Researcher: The target is a CBS domain-containing protein from Gammaproteobacteria, possibly just one domain of it, and the binder is a 64-residue minibinder.

Target sequence: MATQVKDIMSTEIISVTPDIGLDILEQELSQNFINGAPVIDNGKVVGVVSRADIIRQLNIEHTFAAAVYDYYEGAFLAYSQEDETNKLGAFVGGRMEHLTVKDIMNRSIKSISPELTITEAASLMMEYRVHRLLVIGEQLEGILSTTDYVRLCAEGNSTL

Starting binder: MDDDDDDDERIYNIIKFLRFYMKLLQIAIRLLKDDDLDDDEREELMELAPQIMQRISRILQRIQ

What is the site like?

Modeller: It is mostly helical. The binder's two helices cover hydrophobic target residues such as Ile55, Leu58, Tyr69 and Met96, with charged ones such as Arg51, Asp70 and Glu97 around them. Every structure and outcome here is computed, not measured.

Researcher: The starting design is our baseline. Round one changes binder Phe20 to Tyr, Tyr21 to Lys and Lys23 to Arg. What do the originals touch?

Modeller: On the target, Phe20 contacts Glu61, Ala65 and Met96; Tyr21 contacts Ala65 and hydrogen-bonds to the Ala66 backbone; Lys23 meets Asp23 and Met96. Predicted affinity falls sharply. Tyr20 and Lys21 gain hydrogen bonds to target Glu61 and His62, but the Ala66 bond and Asp23 salt bridge disappear. No single mutation can be blamed.

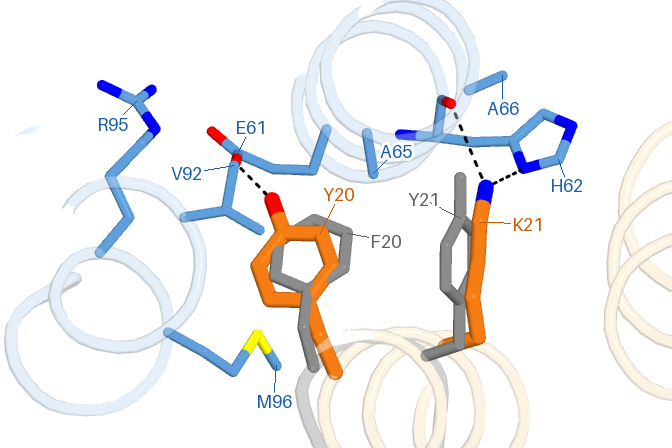
Phe20 to Tyr and Tyr21 to Lys near target Glu61, His62 and Ala65, with old side chains gray, new ones orange and target residues blue. The close-ups each come from a single predicted structure, whose polar contacts are dashed; the description keeps to bonds found in a majority of the models.

Researcher: What about binder Ala28 to Pro?

Modeller: Ala28 only grazes target Leu58. The variant scores below the baseline. Proline sits closer against Leu58, but it probably distorts the first helix, and binder Lys23 loses its contacts.

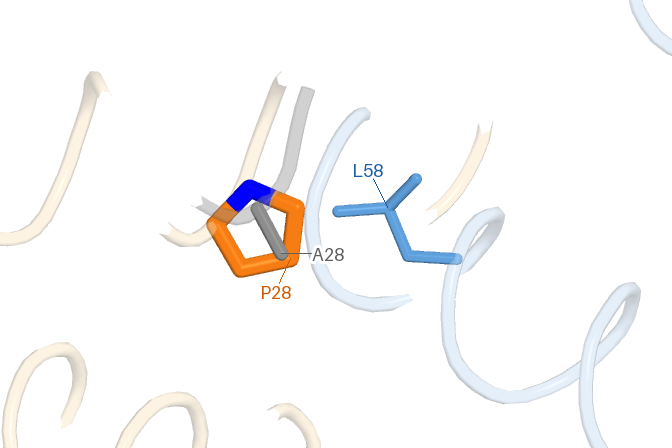
Ala28 to Pro beside target Leu58.

Researcher: And shortening binder Glu41 to Asp?

Modeller: Glu41 forms a salt bridge with target Arg51 and leans on Ile55. Predicted affinity holds steady, so the baseline stays. Asp keeps Ile55 but loses the bridge, which suggests that pairing is dispensable.

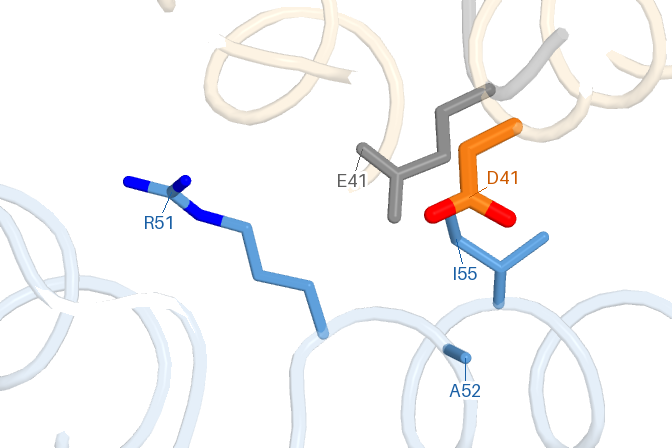
Glu41 to Asp near target Arg51 and Ile55.

Researcher: Suppose binder Arg10 goes to Glu.

Modeller: Arg10 lies against target Leu77. With the charge reversed, predicted affinity falls. Glu leaves Leu77 and merely brushes Tyr72. Another acid may be unwelcome near this acidic part of the target.

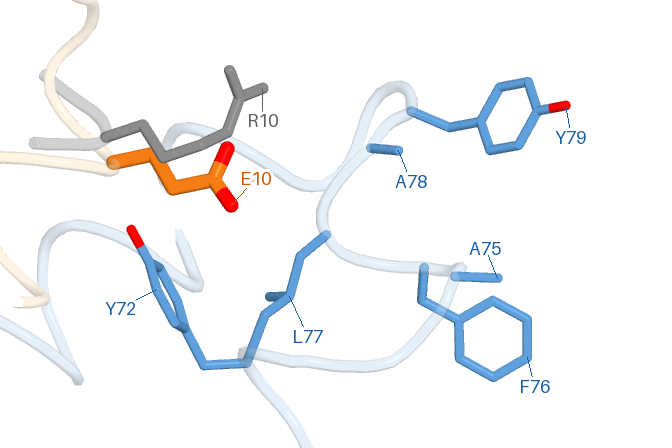
Arg10 to Glu near target Tyr72 and Leu77.

Researcher: How does binder Arg55 to Lys fare?

Modeller: Arg55 rests on target Ala66 and pairs with Asp70. Lys scores below the baseline. It keeps the salt bridge and trades Ala66 for Tyr69, so the contacts offer no clear explanation.

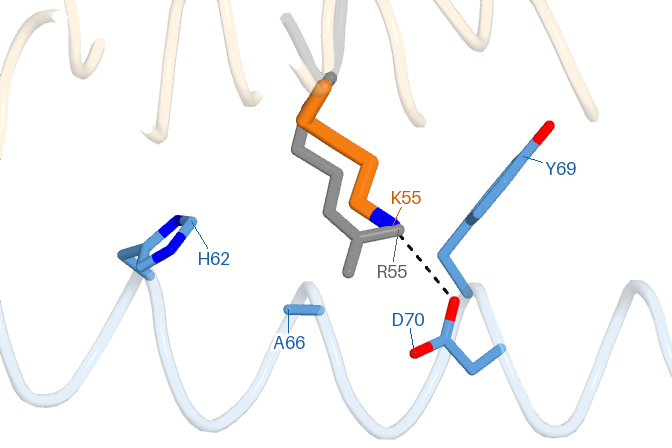
Arg55 to Lys near target Ala66, Tyr69 and Asp70.

Researcher: And the same swap further along, binder Arg62 to Lys?

Modeller: Arg62 makes a salt bridge with target Glu73. The result is level with the baseline, which stays. Lys preserves the bridge, so either positive side chain seems to serve.

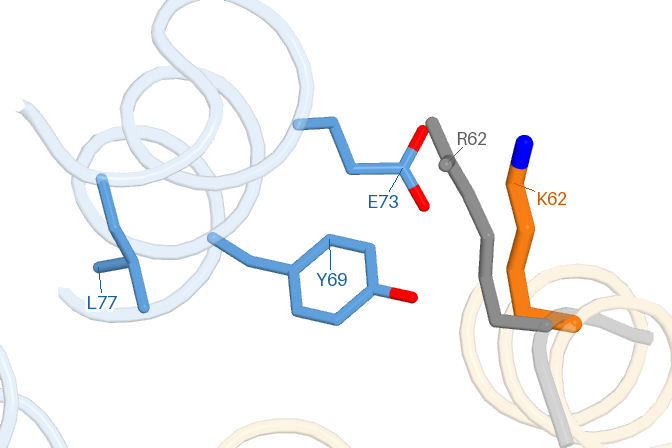
Arg62 to Lys beside target Glu73.

Researcher: The next round combines binder Asp3 to Asn, Arg19 to Phe and Leu48 to His.

Modeller: Asp3 has no lasting target contact, Arg19 pairs with target Glu97, and Leu48 nestles against Leu58, Asn59 and His62. This scores far below the baseline, with no reliable binding arrangement. Losing a charge pair or putting a polar ring among packed residues could each be responsible.

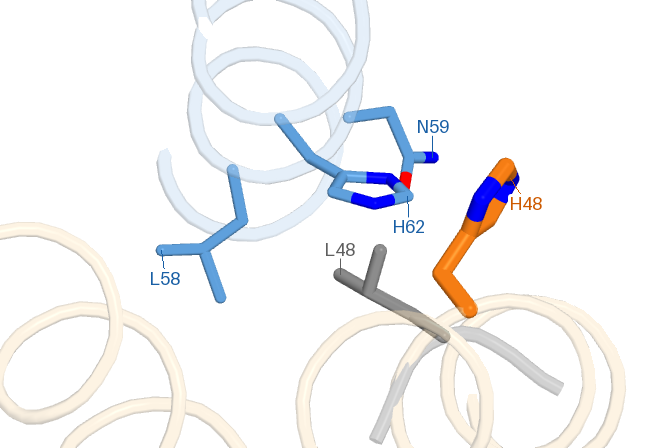
Leu48 to His near target Leu58, Asn59 and His62.

Researcher: What happens with binder Leu45 to Gly?

Modeller: Leu45 covers target Ile55. Predicted affinity falls steeply, and the binder cannot be placed with confidence. Glycine removes the hydrophobic side chain and likely loosens the second helix too.

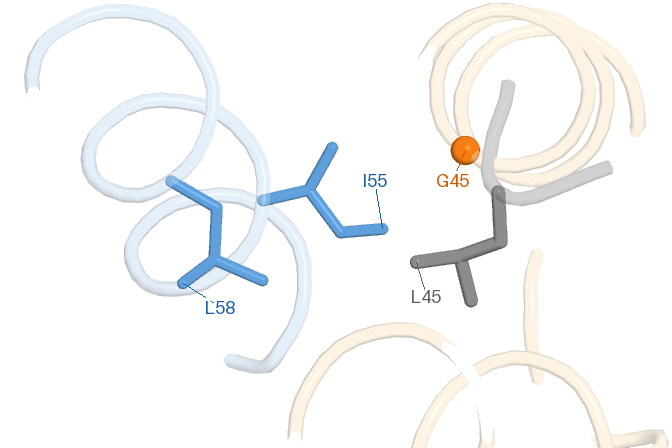
Leu45 to Gly near target Ile55 and Leu58.

Researcher: What does binder Asn13 to Thr do?

Modeller: Asn13 hydrogen-bonds to target Asn86. Predicted affinity rises, making this the new baseline. Thr gives up that bond and packs against Tyr72 and Gly89. Its methyl group plausibly suits the surface left open by glycine, while an exposed hydrogen bond competes with water.

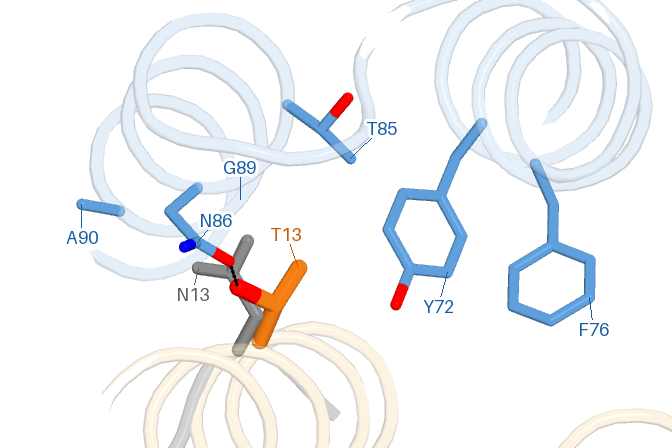
Asn13 to Thr near target Tyr72, Asn86 and Gly89.

Researcher: On that baseline, what about binder Leu45 to Arg?

Modeller: Leu45 still sits on target Ile55. The variant scores far below the baseline and finds no dependable position on the target. Together with the glycine result, that suggests this spot needs hydrophobic bulk without charge.

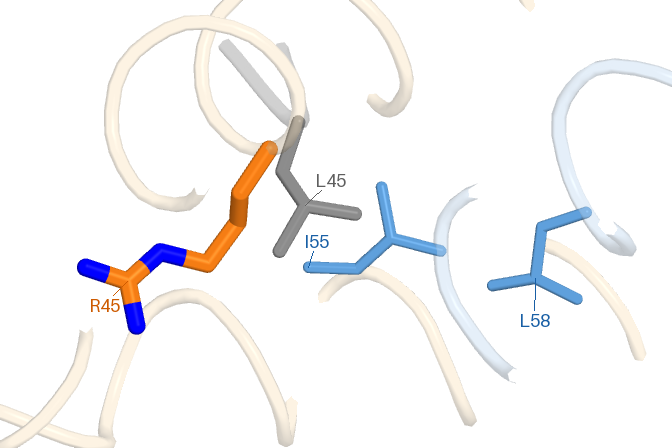
Leu45 to Arg near target Ile55 and Leu58.

Researcher: And binder Leu31 to Met?

Modeller: Leu31 touches target Glu26 and Arg51. Predicted affinity is essentially unchanged, and Leu stays. Met keeps both and also reaches Ile54 and Ile55, but the extra contact may be offset by the cost of ordering a flexible chain.

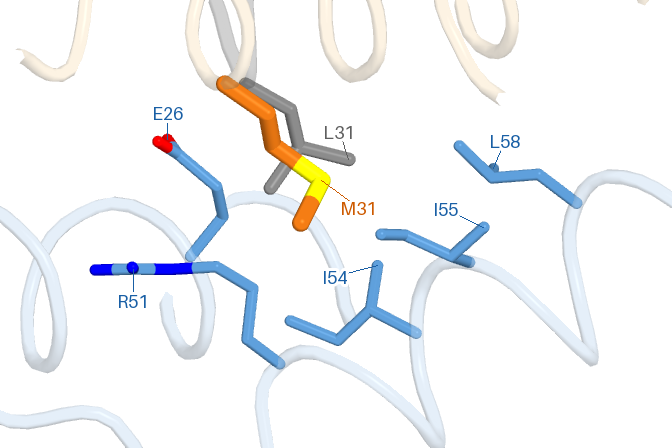
Leu31 to Met among target Glu26, Arg51, Ile54 and Ile55.

Researcher: Now take binder Phe17 to Trp, Phe20 to Asn and Leu31 to Lys together.

Modeller: Phe17 fits among target Val68, Tyr69, Gly89 and Val92; Phe20 covers Glu61, Ala65, Gly93 and Met96; Leu31 meets Glu26 and Arg51. Predicted affinity falls a long way, leaving no trustworthy complex. Trp may crowd its pocket, Asn sheds hydrophobic surface and Lys may repel Arg51, but their effects cannot be separated.

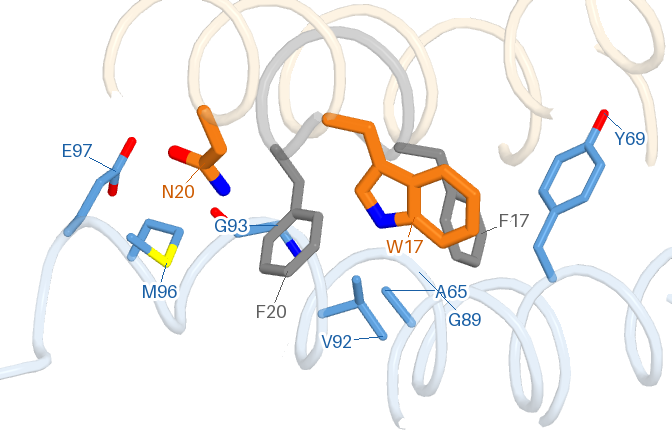
Phe17 to Trp and Phe20 to Asn, overlaid on the earlier design's pose, near target Tyr69, Val92 and Met96.

Researcher: How about binder Arg10 to Ala, Phe20 to Met and Asp36 to Met?

Modeller: In this baseline Arg10 contacts target Phe76 and Gln81, Phe20 is as just described, and Asp36, in the loop, skims Phe33 and Arg51. The trio scores above the baseline and replaces it. Met20 keeps Ala65, Gly93 and Met96, while Met36 settles on Ile34 and Arg51. Ala10 hardly touches the target, though binder Ile14 now reaches Phe76. Added hydrophobic packing may explain the gain, but the credit belongs to the set.

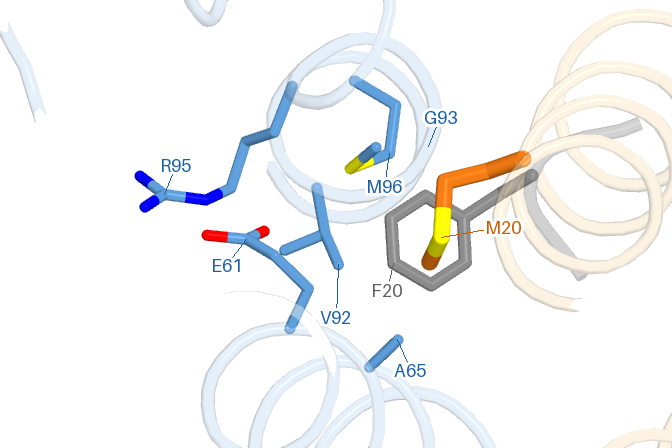
Phe20 to Met near target Ala65, Gly93 and Met96.

Researcher: From there, what of binder Ile14 to Tyr, Arg55 to Ser and Ile59 to Val?

Modeller: Ile14 contacts target Phe76, Arg55 meets Ala66 and Asp70, and Ile59 rests on Tyr69. The combination lands far below the baseline, without a credible placement. Tyr could crowd Phe76 and Val could leave a gap at Tyr69, though no mutation is isolated.

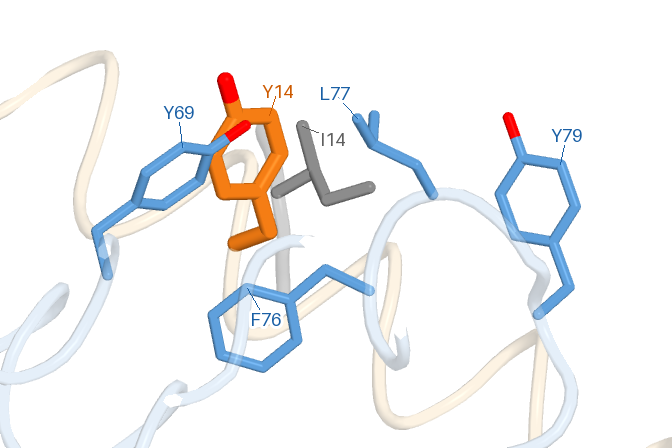
Ile14 to Tyr, overlaid on the earlier design's pose, near target Tyr69 and Phe76.

Researcher: What if binder Glu41 goes to Lys?

Modeller: Glu41 now touches only target Ile55. Predicted affinity falls. Lys keeps Ile55 and adds Ala52, but binder Met36 loses Arg51. Since Asp is tolerated here, a positive charge near target Arg51 is the likelier problem.

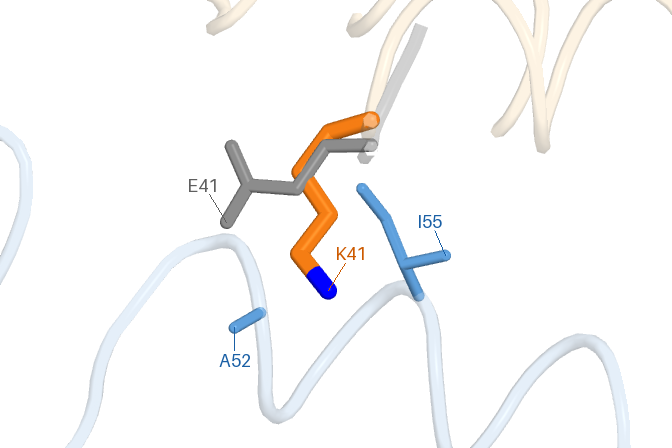
Glu41 to Lys beside target Ala52 and Ile55.

Researcher: And binder Glu41 to Lys along with Ile52 to Ala and Ile59 to Arg?

Modeller: Glu41 lies on target Ile55, Ile52 grazes His62, and Ile59 contacts Tyr69. This scores far below the baseline. Lys41 keeps Ile55, Ala52 loses touch, and Arg59 hydrogen-bonds to Tyr69 and reaches Tyr72, while binder Tyr21 loses its Ala66 bond. The drop exceeds that for Lys41 alone, so removing one or both isoleucines probably adds to the cost.

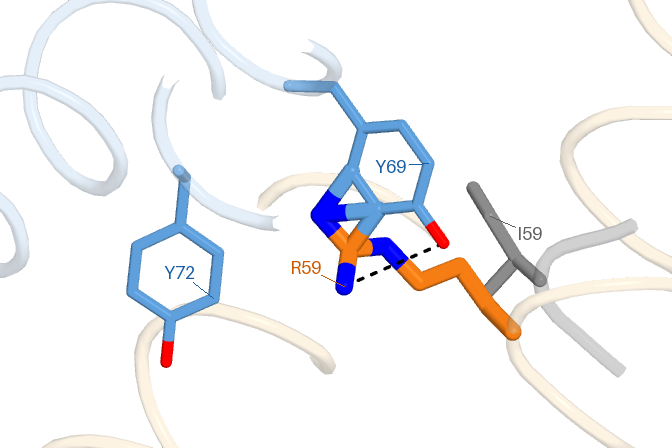
Ile59 to Arg beside target Tyr69 and Tyr72.

Researcher: What does binder Lys16 to Arg bring?

Modeller: Lys16 lightly touches target Ala90 and Gly93. Predicted affinity stays about the same, so Lys remains. Arg adds a hydrogen bond to the Ala90 backbone and a salt bridge with Glu97, but such bonds may be worth little when exposed to water.

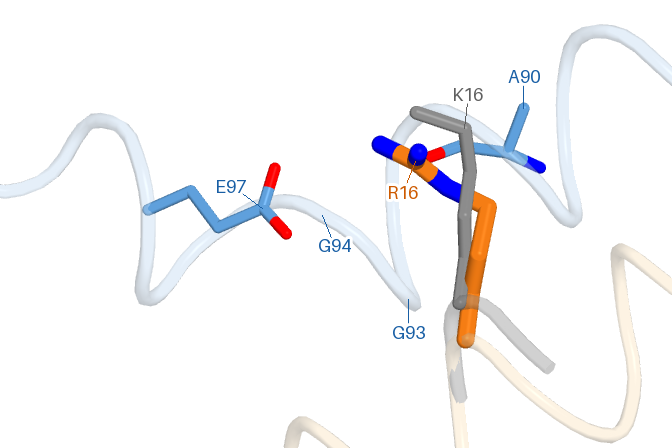
Lys16 to Arg near target Ala90, Gly93 and Glu97.

Researcher: And binder Leu24 to Ile?

Modeller: Leu24 sits among target Leu58, Glu61, His62 and Met96. Ile roughly ties the baseline and is not adopted. It loses only His62 of those, so similar hydrophobic volume seems sufficient.

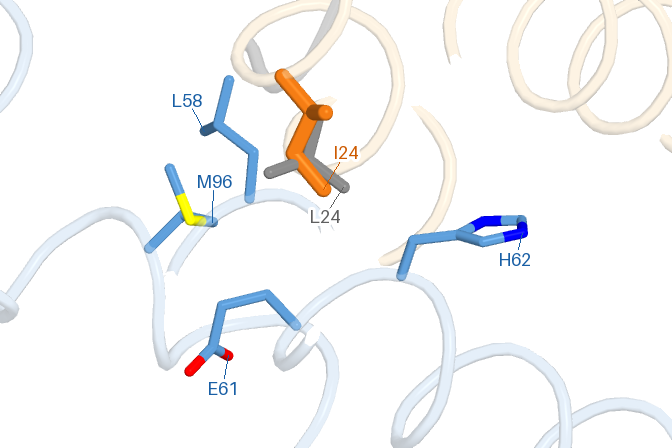
Leu24 to Ile among target Leu58, Glu61, His62 and Met96.

Researcher: How does binder Arg55 to Asn compare?

Modeller: Arg55 still contacts target Ala66 and pairs with Asp70. Predicted affinity shows no real change, and Arg stays. Asn hydrogen-bonds to His62 instead, while the first helix gains contacts with Tyr72. The Asp70 bridge thus looks replaceable, leaving the Lys result on the starting baseline unexplained.

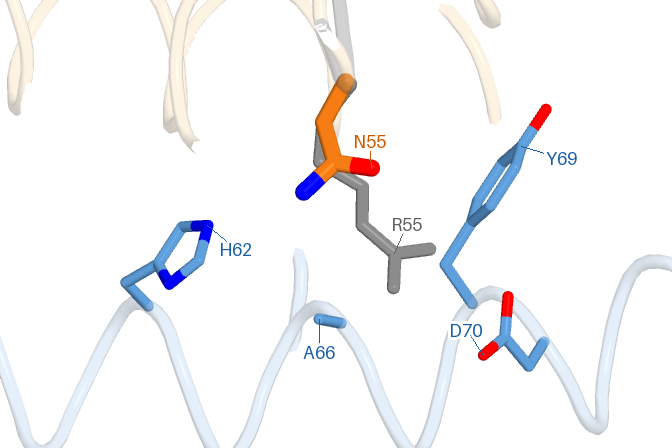
Arg55 to Asn near target His62, Ala66 and Asp70.

Researcher: Which design is best overall?

Modeller: The one carrying Arg10 to Ala, Asn13 to Thr, Phe20 to Met and Asp36 to Met. It scores far above the start, with a confidently predicted interface.

Final binder: MDDDDDDDEAIYTIIKFLRMYMKLLQIAIRLLKDDMLDDDEREELMELAPQIMQRISRILQRIQ

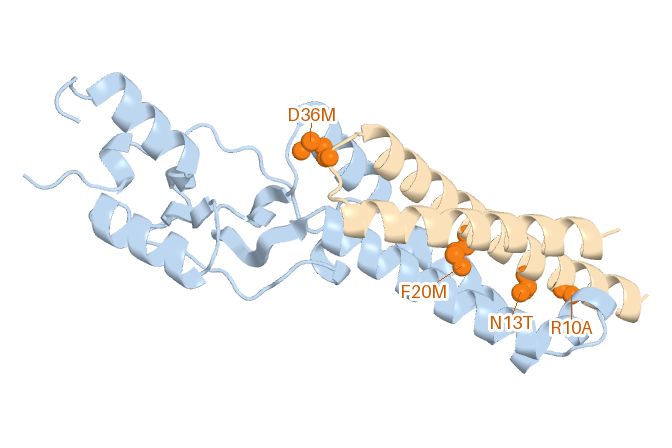
The whole final complex, target pale blue and binder pale orange, with side chains that differ from the start as orange spheres.

Researcher: So what does this target want from a binder?

Modeller: The predictions favor a continuous hydrophobic face. Binder Leu45 on target Ile55 has the clearest support, along with compact Thr13 against Gly89. Phe17, Met20, Tyr21, Leu48 and Ile59 fill out that face, with Met36 in the loop, though these positions are tested only in combinations. Binder position 24 accepts Leu or Ile, and position 31 Leu or Met.

Around the edge, binder Arg19, Lys23 and Arg62 meet target Glu97, Asp23 and Glu73. Position 62 takes Arg or Lys, position 55 Arg or Asn, and position 41 either acid, while an extra salt bridge need not help. The predictions argue against Pro28 in the helix, Gly or Arg at 45, Glu at 10, and Lys at 41 or 55.